The target is a histidine kinase from the Rhizobium/Agrobacterium group, possibly a single domain of it.

Target sequence: MDEHIAERLAAIVESSFDAIISKDLSGTIVSWNKAAERMFGYAATEVVGKPIYLLIPDDKREAEADILRRLKLGERIEPFQTTRRHQDGRIVPISITISPIKSRTGTLVGASSGTSRRHAKAIAGSAF

Starting minibinder sequence: QSPFFKNGEPQPVVIVALPGRPKEERHRSFRRMIRLLEELLKDPDISDDDRRMTEALIDIYEMLLRQ

Predicted structure:
């Protein structure tokens, strides 16, 4: 049952018209769907396990490092426009929307007690 | 065994919308994605990792619908 659900999730992601990429907090690419292959020119087999910096123009590297630091602190990153580098070297303008996948312990304060509310407290807890 | 997790750590998800699609087509596509993903959440056998990934994707598409 779990394998069937995981396969369904992977198929939904693979069929998306939007590029869907995941990376770990070290910046290593973990997954790369078909739309990402079309947008950036790399096959998944060429980039999974590699640093995301291979897509990032030199003038954007500091911004990427800052995003990674903020994600490690649990911050939500507002959607933004930027550029990435295609395998053939050309610059691709993109819109990035990021959502962290929450851990079971990612809602620390407030959520650990179930205090309250259930409620707005959980949102504030994720900010800590 | 989920391809979206590494050592149990949460992984950020990045969605890049393709330029040039009309807003109505984009929003229809985003709503379809949300429906497919919400169907997965209804299955009580979904693993914790897959549930968290699915929720992150829904959150992204909901943010995209607000644009």
């Amino acid at each position: 049952m779990d394998e069937h659900i995981a396969e369904r999730l992977a198929a939904i992601v693979e069929s998306s018209f939007d590029a869907i990429i995941s990376k770990d907090l070290s910046g290593t690419i973990v997954s790369w769907n078909k739309a990402a292959e079309r947008m950036f020119g790399y096959a998944a087999t060429e980039v999974v396990g590699k640093p995301i910096y291979l897509l990032i123009p030199d003038d954007k590297r500091e911004a990427e490092a800052d995003i990674l630091r903020r994600l490690k602190l649990g911050e939500r990153i507002e959607p933004f426009q930027t550029t990435r580098r295609h395998q053939d070297g050309r610059i691709v303008p993109i819109s990035i929307t990021i959502s962290p996948i929450k851990s079971r312990t990612g809602t620390l304060v407030g959520a650990s007690s179930g205090t309250s509310r259930r409620h707005a407290k959980a949102i504030a807890g994720s900010a800590f | 065994q989920s391809p979206f997790f590494k050592n149990g750590e949460p992984q950020p998800v990045v969605i890049v919308a393709l330029p040039g699609r009309p807003k109505e087509e984009r929003h229809r596509s985003f709503r379809r994605m949300i429906r497919l993903l919400e169907e997965l959440l209804k299955d009580p056998d979904i693993s914790d990792d897959d549930r968290r990934m699915t929720e992150a994707l829904i959150d992204i598409y909901e943010m995209l619908l607000r644009q």

All structures and binding effects here were computed, and would need confirming by experiment.

## Variant 1

Asp50→Glu/Arg52→Tyr/Ile60→Phe left predicted binding unchanged from the starting design, the current lead. All three edits lay in the binder's second helix. Tyr52 kept a hydrogen bond to the backbone of target Lys102 and removed a positive charge near target Arg104, but Glu50 brought a negative charge close to target Asp2. One repulsion may have replaced another. Phe60 covered the same target strand as isoleucine had.

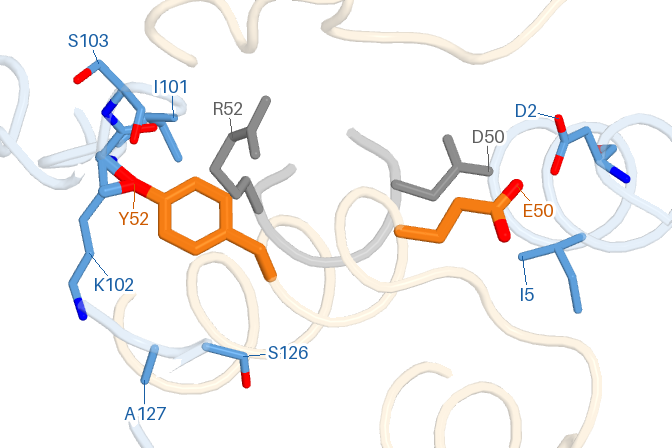
Arg52→Tyr and Asp50→Glu near target Asp2, Ile5 and Lys102, with old side chains gray, new ones orange and target residues blue. These views use one predicted model apiece and draw its polar contacts as dashes; the discussion ignores those that don't recur across predictions.

## Variant 2

Computed against the current lead, Pro10→Tyr/Ala56→Tyr was flat for binding. Tyr56, in the second helix, extended its contact from target Ile101 to Ser99 and Pro100. In the binder's early loop, Tyr10 left target Ile101 and Ser103 for Asp24. Binder Val13 lost its backbone bond to target Ser99, possibly offsetting the added surface.

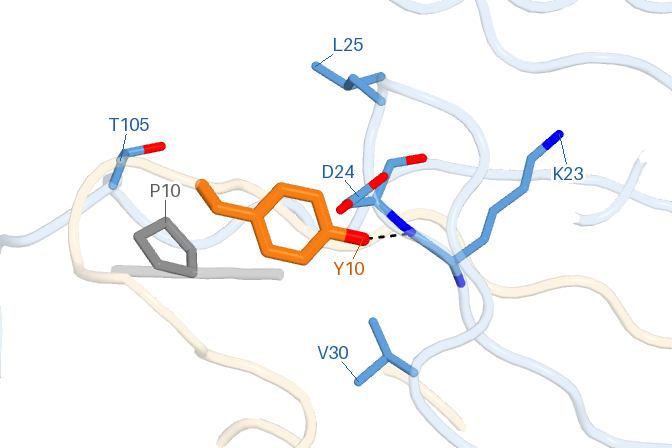
Pro10→Tyr near target Lys23, Asp24 and Leu25, with the old binder laid onto the new pose.

## Variant 3

For Ile15→Trp/Ile46→Asn/Tyr61→Arg, binding was expected to fall sharply. Ile15, in the binder's strand, had formed a backbone hydrogen bond with target Thr97; tryptophan only grazed that region, perhaps too bulky to let the strands pair. Arg61 lost tyrosine's hydrogen bonds to target Ser16 and Asp18, while Asn46 stayed against target Ile5. No edit could be blamed alone.

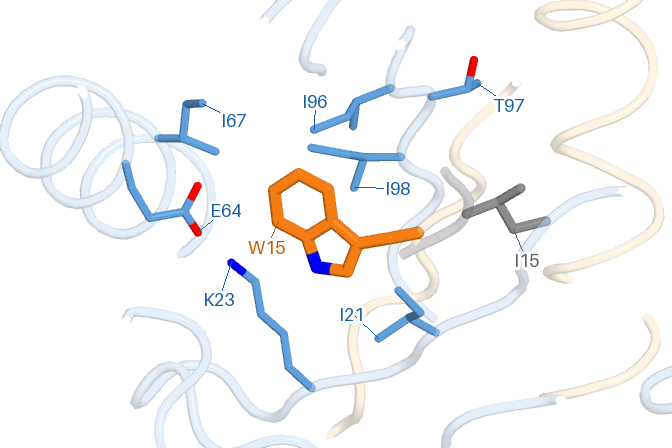
Ile15→Trp near target Ile21, Thr97 and Ile98, with the old binder laid onto the new pose.

## Variant 4

Following Phe5→Ile/Ile46→Val/Asp50→Glu, modelled binding was unaltered. Loop residue 5 lost its contact with target Ile101. Val46, just before the second helix, still met target Ile5, and Glu50 moved there from target Ala6 and Leu9. The smaller valine seemed enough to cover this hydrophobic spot.

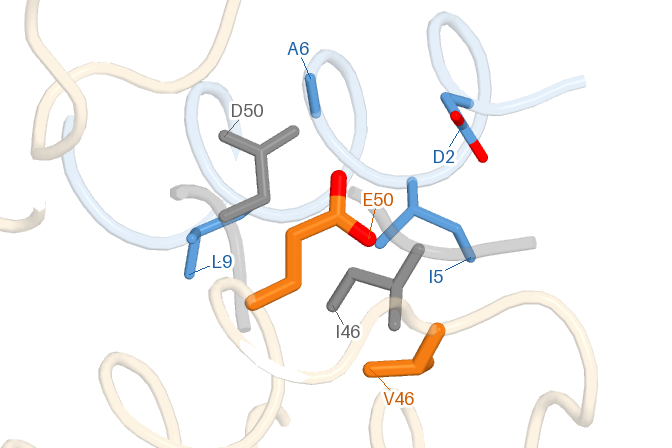
Asp50→Glu and Ile46→Val beside target Ile5, Ala6 and Leu9.

## Variant 5

Val13→Asn/Asp43→Phe/Asp50→Val brought no predicted change from the current lead. The binder repositioned, and strand residue 13 switched backbone partners from target Ser99 to Lys23. Binder Ile15 likewise exchanged target Thr97 for Ile21. Phe43 and Val50 rested on the target's first helix. Backbone bonds had been traded, which may explain the even result.

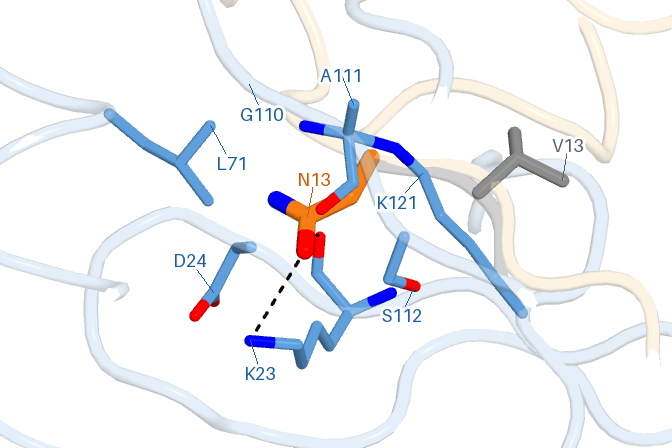
Val13→Asn near target Lys23, Ala111 and Ser112.

## Variant 6

The computed outcome of Arg21→Met/Leu40→Gln/Ala56→Trp was negative for binding. Met21, in the loop after the strand, could not keep arginine's salt bridge to target Asp18. Leu40, in the first helix, had nestled against target Arg8, Leu9 and Ile12, where polar glutamine made little contact. These losses plausibly outweighed the hydrogen bonds Trp56 gained to target Ser99 and Pro100.

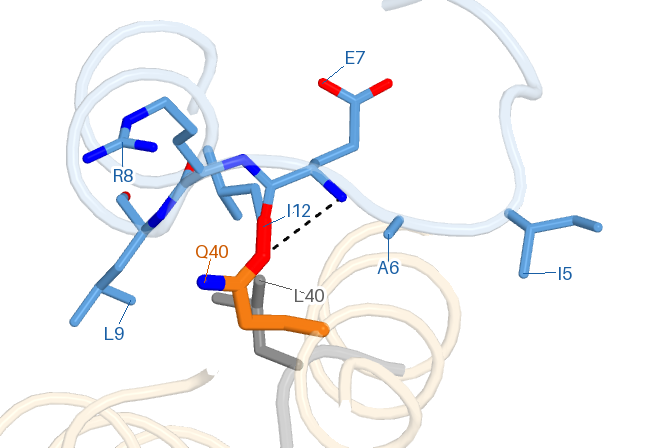
Leu40→Gln facing target Arg8, Leu9 and Ile12.

## Variant 7

For Phe4→Ile/Gln11→Asn/Tyr61→His, binding was expected to rise, and this variant became the current lead. Ile4 gave up phenylalanine's contacts with target Leu9 and Val13. Asn11 stayed beside target Lys23 and Asp24 but lost a hydrogen bond, and His61 dropped those to target Ser16 and Asp18. These losses did not explain the gain.

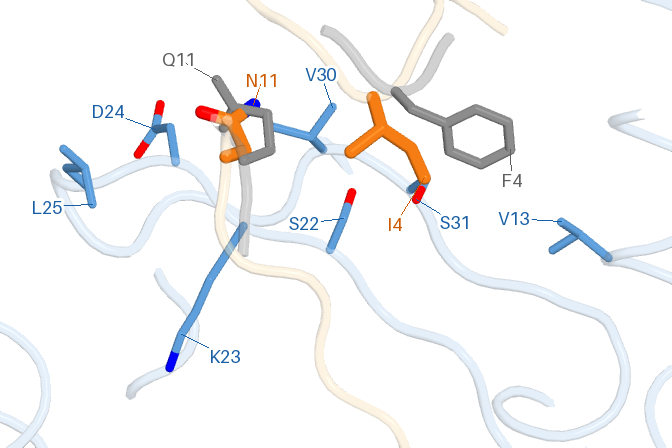
Gln11→Asn and Phe4→Ile near target Val13, Lys23, Asp24 and Ser31.

## Variant 8

Following Val16→Thr/Leu18→Ala/Ile60→Glu, predicted binding was unaltered, although the binder moved. Thr16, shaped much like valine, preserved the backbone bond to target Ala19 and contacts with target Met39 and Ile94. Ala18 largely withdrew from that methionine. Glu60 added hydrogen bonds to target Ser99, perhaps in compensation.

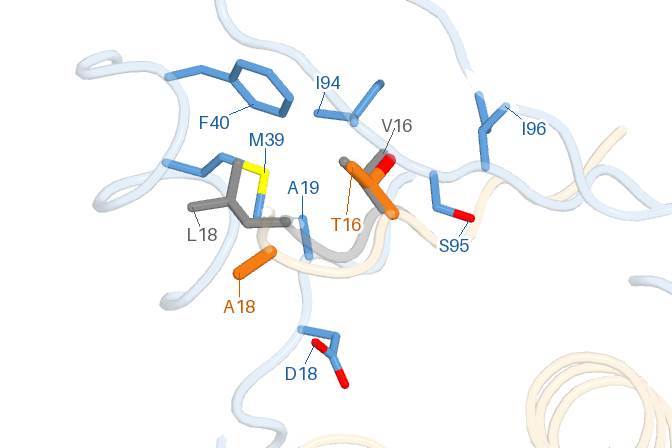
Val16→Thr and Leu18→Ala near target Ala19, Met39 and Ile94.

## Variant 9

Pro12→Phe/Pro19→Leu was a predicted improvement and became the current lead. Phe12 formed a backbone bond with target Lys23 and lay against target Leu25, Leu71, Pro100 and Val109. Leu19, just past the strand, added a backbone bond to target Pro93, and binder Asn11 gained one to target Ile101. Proline has no backbone amide hydrogen to donate, so replacing it at both ends probably helped the strand pair further along the target.

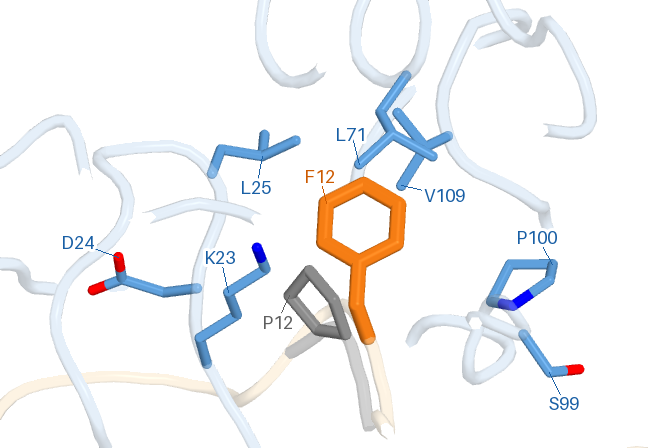
Pro12→Phe among target Lys23, Leu25, Leu71 and Pro100.

## Variant 10

Computed against the current lead, Glu9→Gly/Asp50→Thr/Arg52→Asn was positive for binding and was carried forward. Thr50 hydrogen-bonded to target Asp2, as did binder Ser47. Asn52 kept the bond to target Lys102's backbone without placing a positive charge near target Arg104. Loop residue 9 made little contact before or after. Shedding like charges while gaining hydrogen bonds may have helped, though no edit was tested alone.

The strand of this new lead was modelled in a different register, with binder Phe12 paired to target Ile101, Ile15 to target Ile21, and Leu18 to target Ser95.

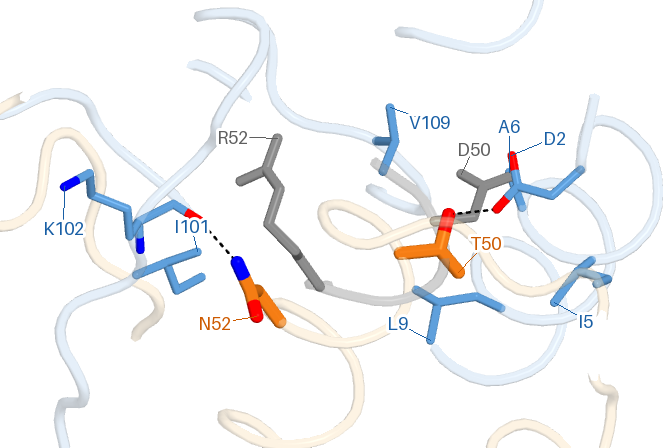
Asp50→Thr and Arg52→Asn near target Asp2, Ile5 and Lys102.

## Variant 11

For Leu18→Ile/Ser29→Ala/Asp59→Glu, binding was expected to fall. Ile18 lost leucine's backbone bond to target Ser95 and its contact with target Asp18, merely brushing target Met39. Glu59 retained the salt bridge to target Arg76, and residue 29 had hardly engaged the target. A loosened strand end was the likeliest cause.

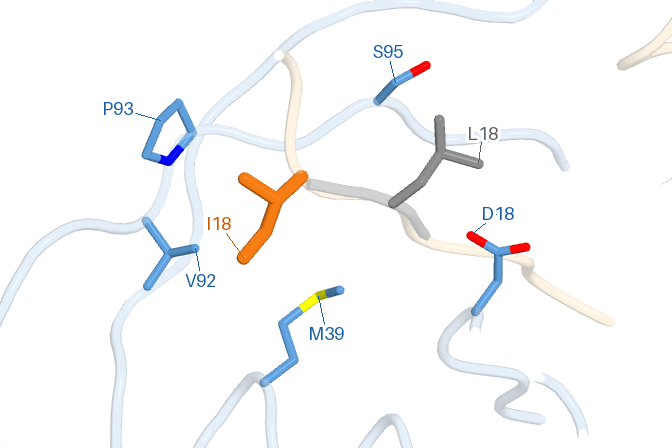
Leu18→Ile near target Asp18, Met39 and Ser95.

## Variant 12

Following Phe12→Tyr/Phe30→Arg, modelled binding was reduced. Phe12 had sat between target Asp24, Val30 and the loop from Ser103 to Leu108. Tyr12 lay instead by target Leu25, Leu71 and Ile98, pairing with Lys23 as the binder rearranged. Its hydroxyl may have fitted the former site poorly. A new salt bridge from Arg30, in the first helix, to target Asp18 did not compensate.

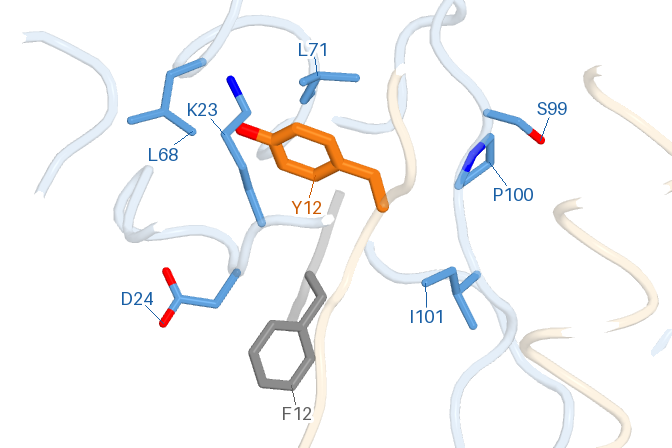
Phe12→Tyr near target Lys23, Leu71 and Ile101, with the old binder laid onto the new pose.

## Variant 13

Asp49→Gly/Leu57→Gly was a predicted regression from the current lead. Asp49 had hydrogen-bonded to target Ser103, Thr105 and the backbone of Arg104, a loop well suited to a carboxylate. Leu57 had covered target Ile20. Neither glycine held a contact, and the binder shifted. Glycine also tends to destabilize helices, which may have added to the cost.

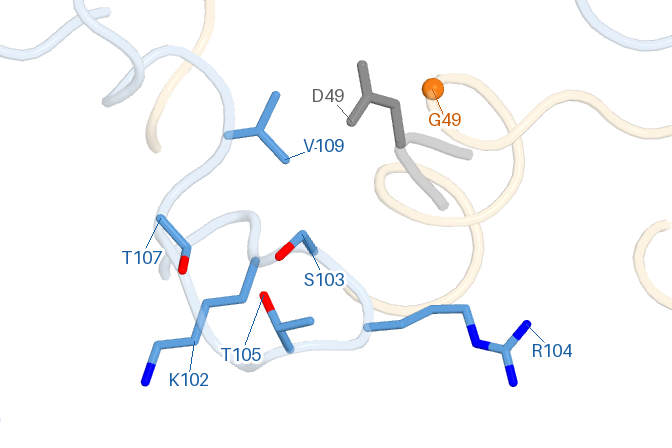
Asp49→Gly beside target Ser103, Arg104 and Thr105.

## Variant 14

The computed outcome of Asn11→Gln/Ile15→Asn/Asp43→Glu was flat for binding. The strand slid: Gln11 kept its backbone bond to target Ile101 and added one to Lys23. Asn15 abandoned target Ile21 but paired with Thr97 and hydrogen-bonded to Asp18. Glu43 preserved the salt bridge to target Arg8. New polar bonds apparently made up for lost hydrophobic contact.

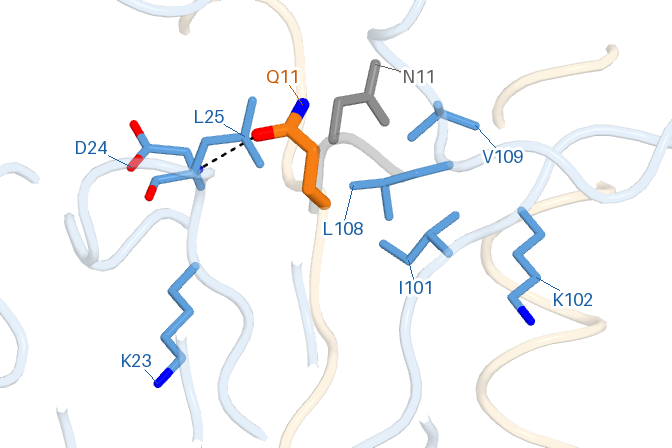
Asn11→Gln near target Lys23, Leu25 and Ile101.

## Variant 15

For Leu18→Phe/Leu37→Arg/Ile60→Leu, binding was expected to fall. Phe18, like isoleucine earlier, lost the backbone bond to target Ser95. Arg37, in the first helix, gave up leucine's contact with target Ile12, a poor partner for a charged group. Leu60 maintained its contacts, so the other two edits were the likelier causes.

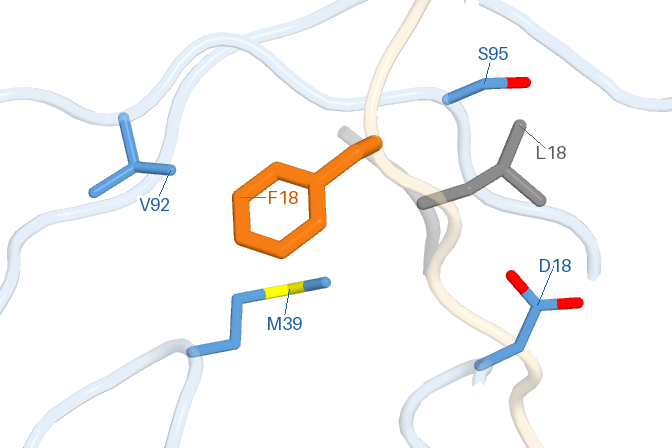
Leu18→Phe near target Asp18, Met39 and Ser95.

## Variant 16

Following Pro10→Leu/Phe12→Met/Ala56→Val, predicted binding was unaltered. Met12 kept the backbone bond to target Ile101 and still reached Asp24, Val30 and Leu108, suggesting that a flexible hydrophobic chain could replace the ring. Val56 stayed on target Ile101. Leu10 left target Lys72 and Pro100 at no evident cost.

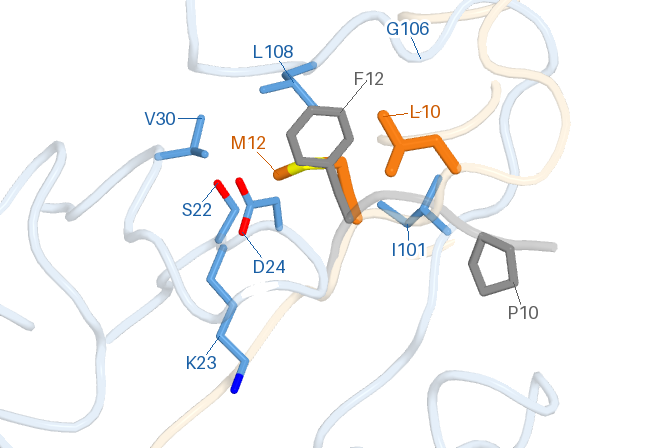
Phe12→Met and Pro10→Leu near target Asp24, Val30, Ile101 and Leu108.

## Variant 17

Phe12→Leu/Ser29→Ile/Leu57→Phe was a large predicted regression. Leu12 retained contact only with target Asp24 and lost its backbone bond. Ile29 met target Phe17, while Phe57 reached beyond target Ile20 to Leu9 and Val13. Binder Asp49, Met63 and Leu64 each lost an interaction, so the larger ring may have pushed the second helix out of place.

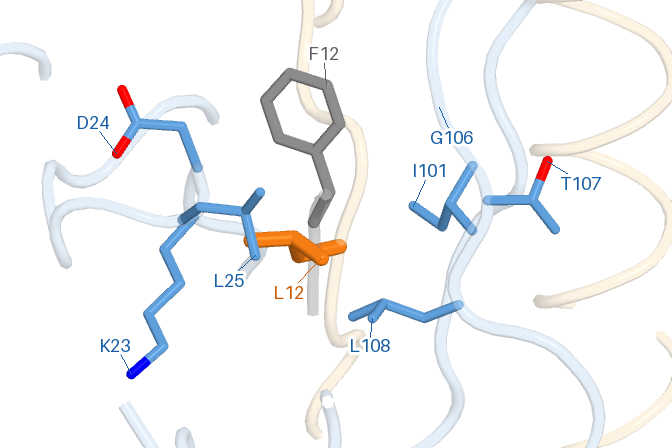
Phe12→Leu near target Asp24, Ile101 and Leu108.

## Variant 18

Computed against the current lead, Asn7→Glu/Phe12→Leu/Asp48→Gln was flat for binding. This time Leu12 kept its backbone bond to target Ile101. Gln48 lost a salt bridge to target Arg104, and loop residue 7 stayed clear of the target. Leucine could therefore be tolerated at position 12, implicating the accompanying edits in the previous decline.

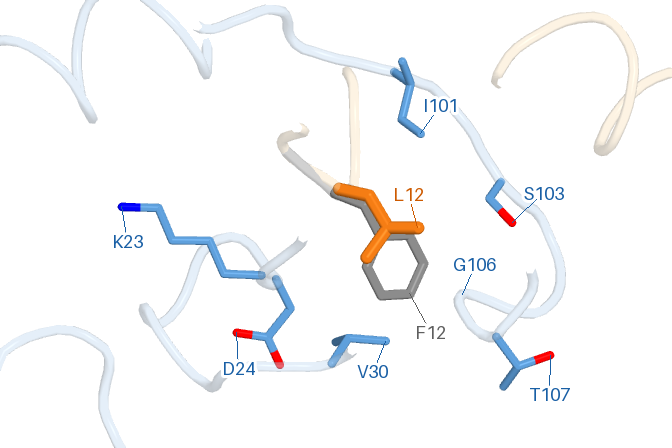
Phe12→Leu near target Asp24, Ile101, Ser103 and Gly106.

## Variant 19

For Ile15→Pro/Arg26→Met, binding was expected to fall. Pro15 lost isoleucine's backbone bond to target Ile21 and its contacts with target Lys23 and Ile98, settling against Thr97 as the strand moved. Residue 26 made no lasting contact in either form. Proline's rigid ring and missing amide hydrogen probably disturbed pairing mid-strand.

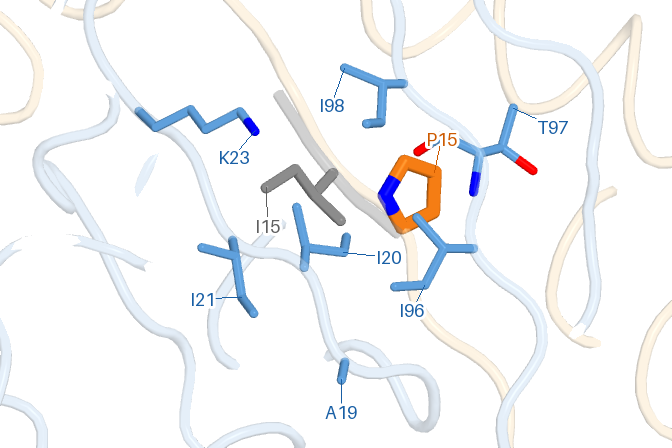
Ile15→Pro near target Ile21, Thr97 and Ile98.

## The resulting design

The best design overall was variant 10, predicted with a confident interface to bind far better than the start. It carried Phe4→Ile/Glu9→Gly/Gln11→Asn/Pro12→Phe/Pro19→Leu/Asp50→Thr/Arg52→Asn/Tyr61→His.

Final sequence: QSPIFKNGGPNFVVIVALLGRPKEERHRSFRRMIRLLEELLKDPDISDDTRNMTEALIDIHEMLLRQ

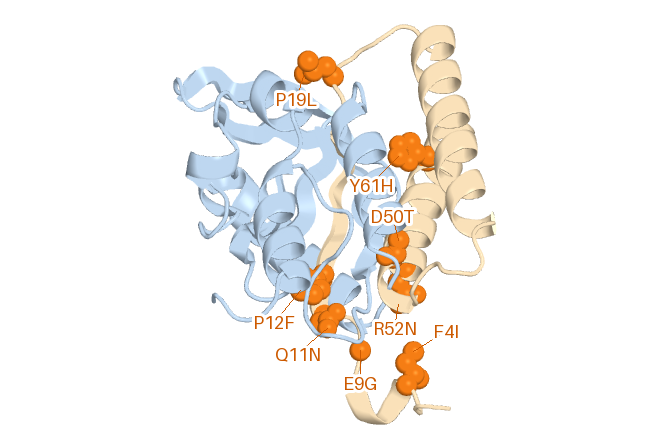
The final complex, with the target pale blue, the binder pale orange and side chains that differ from the start as orange spheres.

## What the target wants

The predictions favored a binder strand, residues 11 to 18, whose backbone paired with target Ala19 to Lys23 on one side and Ser95 to Ile101 on the other. They favored a proline-free strand, with phenylalanine, methionine or leucine at 12, isoleucine at 15 (asparagine was tolerated) and leucine at 18 in the final register.

On the helices, the models favored hydrophobic residues at binder 33, 36, 37 and 40 around target Ile12, and leucine at 57 over target Ile20. Positions 56 and 60 accepted varied side chains. Around the rim, the favored pairs were binder Arg21 with target Asp18, and acidic binder residues 43, 49 and 59 with target Arg8, the Ser103 to Thr105 loop and Arg76, respectively. Small, neutral polar residues suited binder 50 and 52, near target Asp2 and Arg104.

Most edits came in groups, so the warnings are inferences. The predictions argued against tyrosine at 12, tryptophan or proline at 15, isoleucine or phenylalanine at 18, polar or charged residues at 37 and 40, glycine at 49, and glycine or phenylalanine at 57.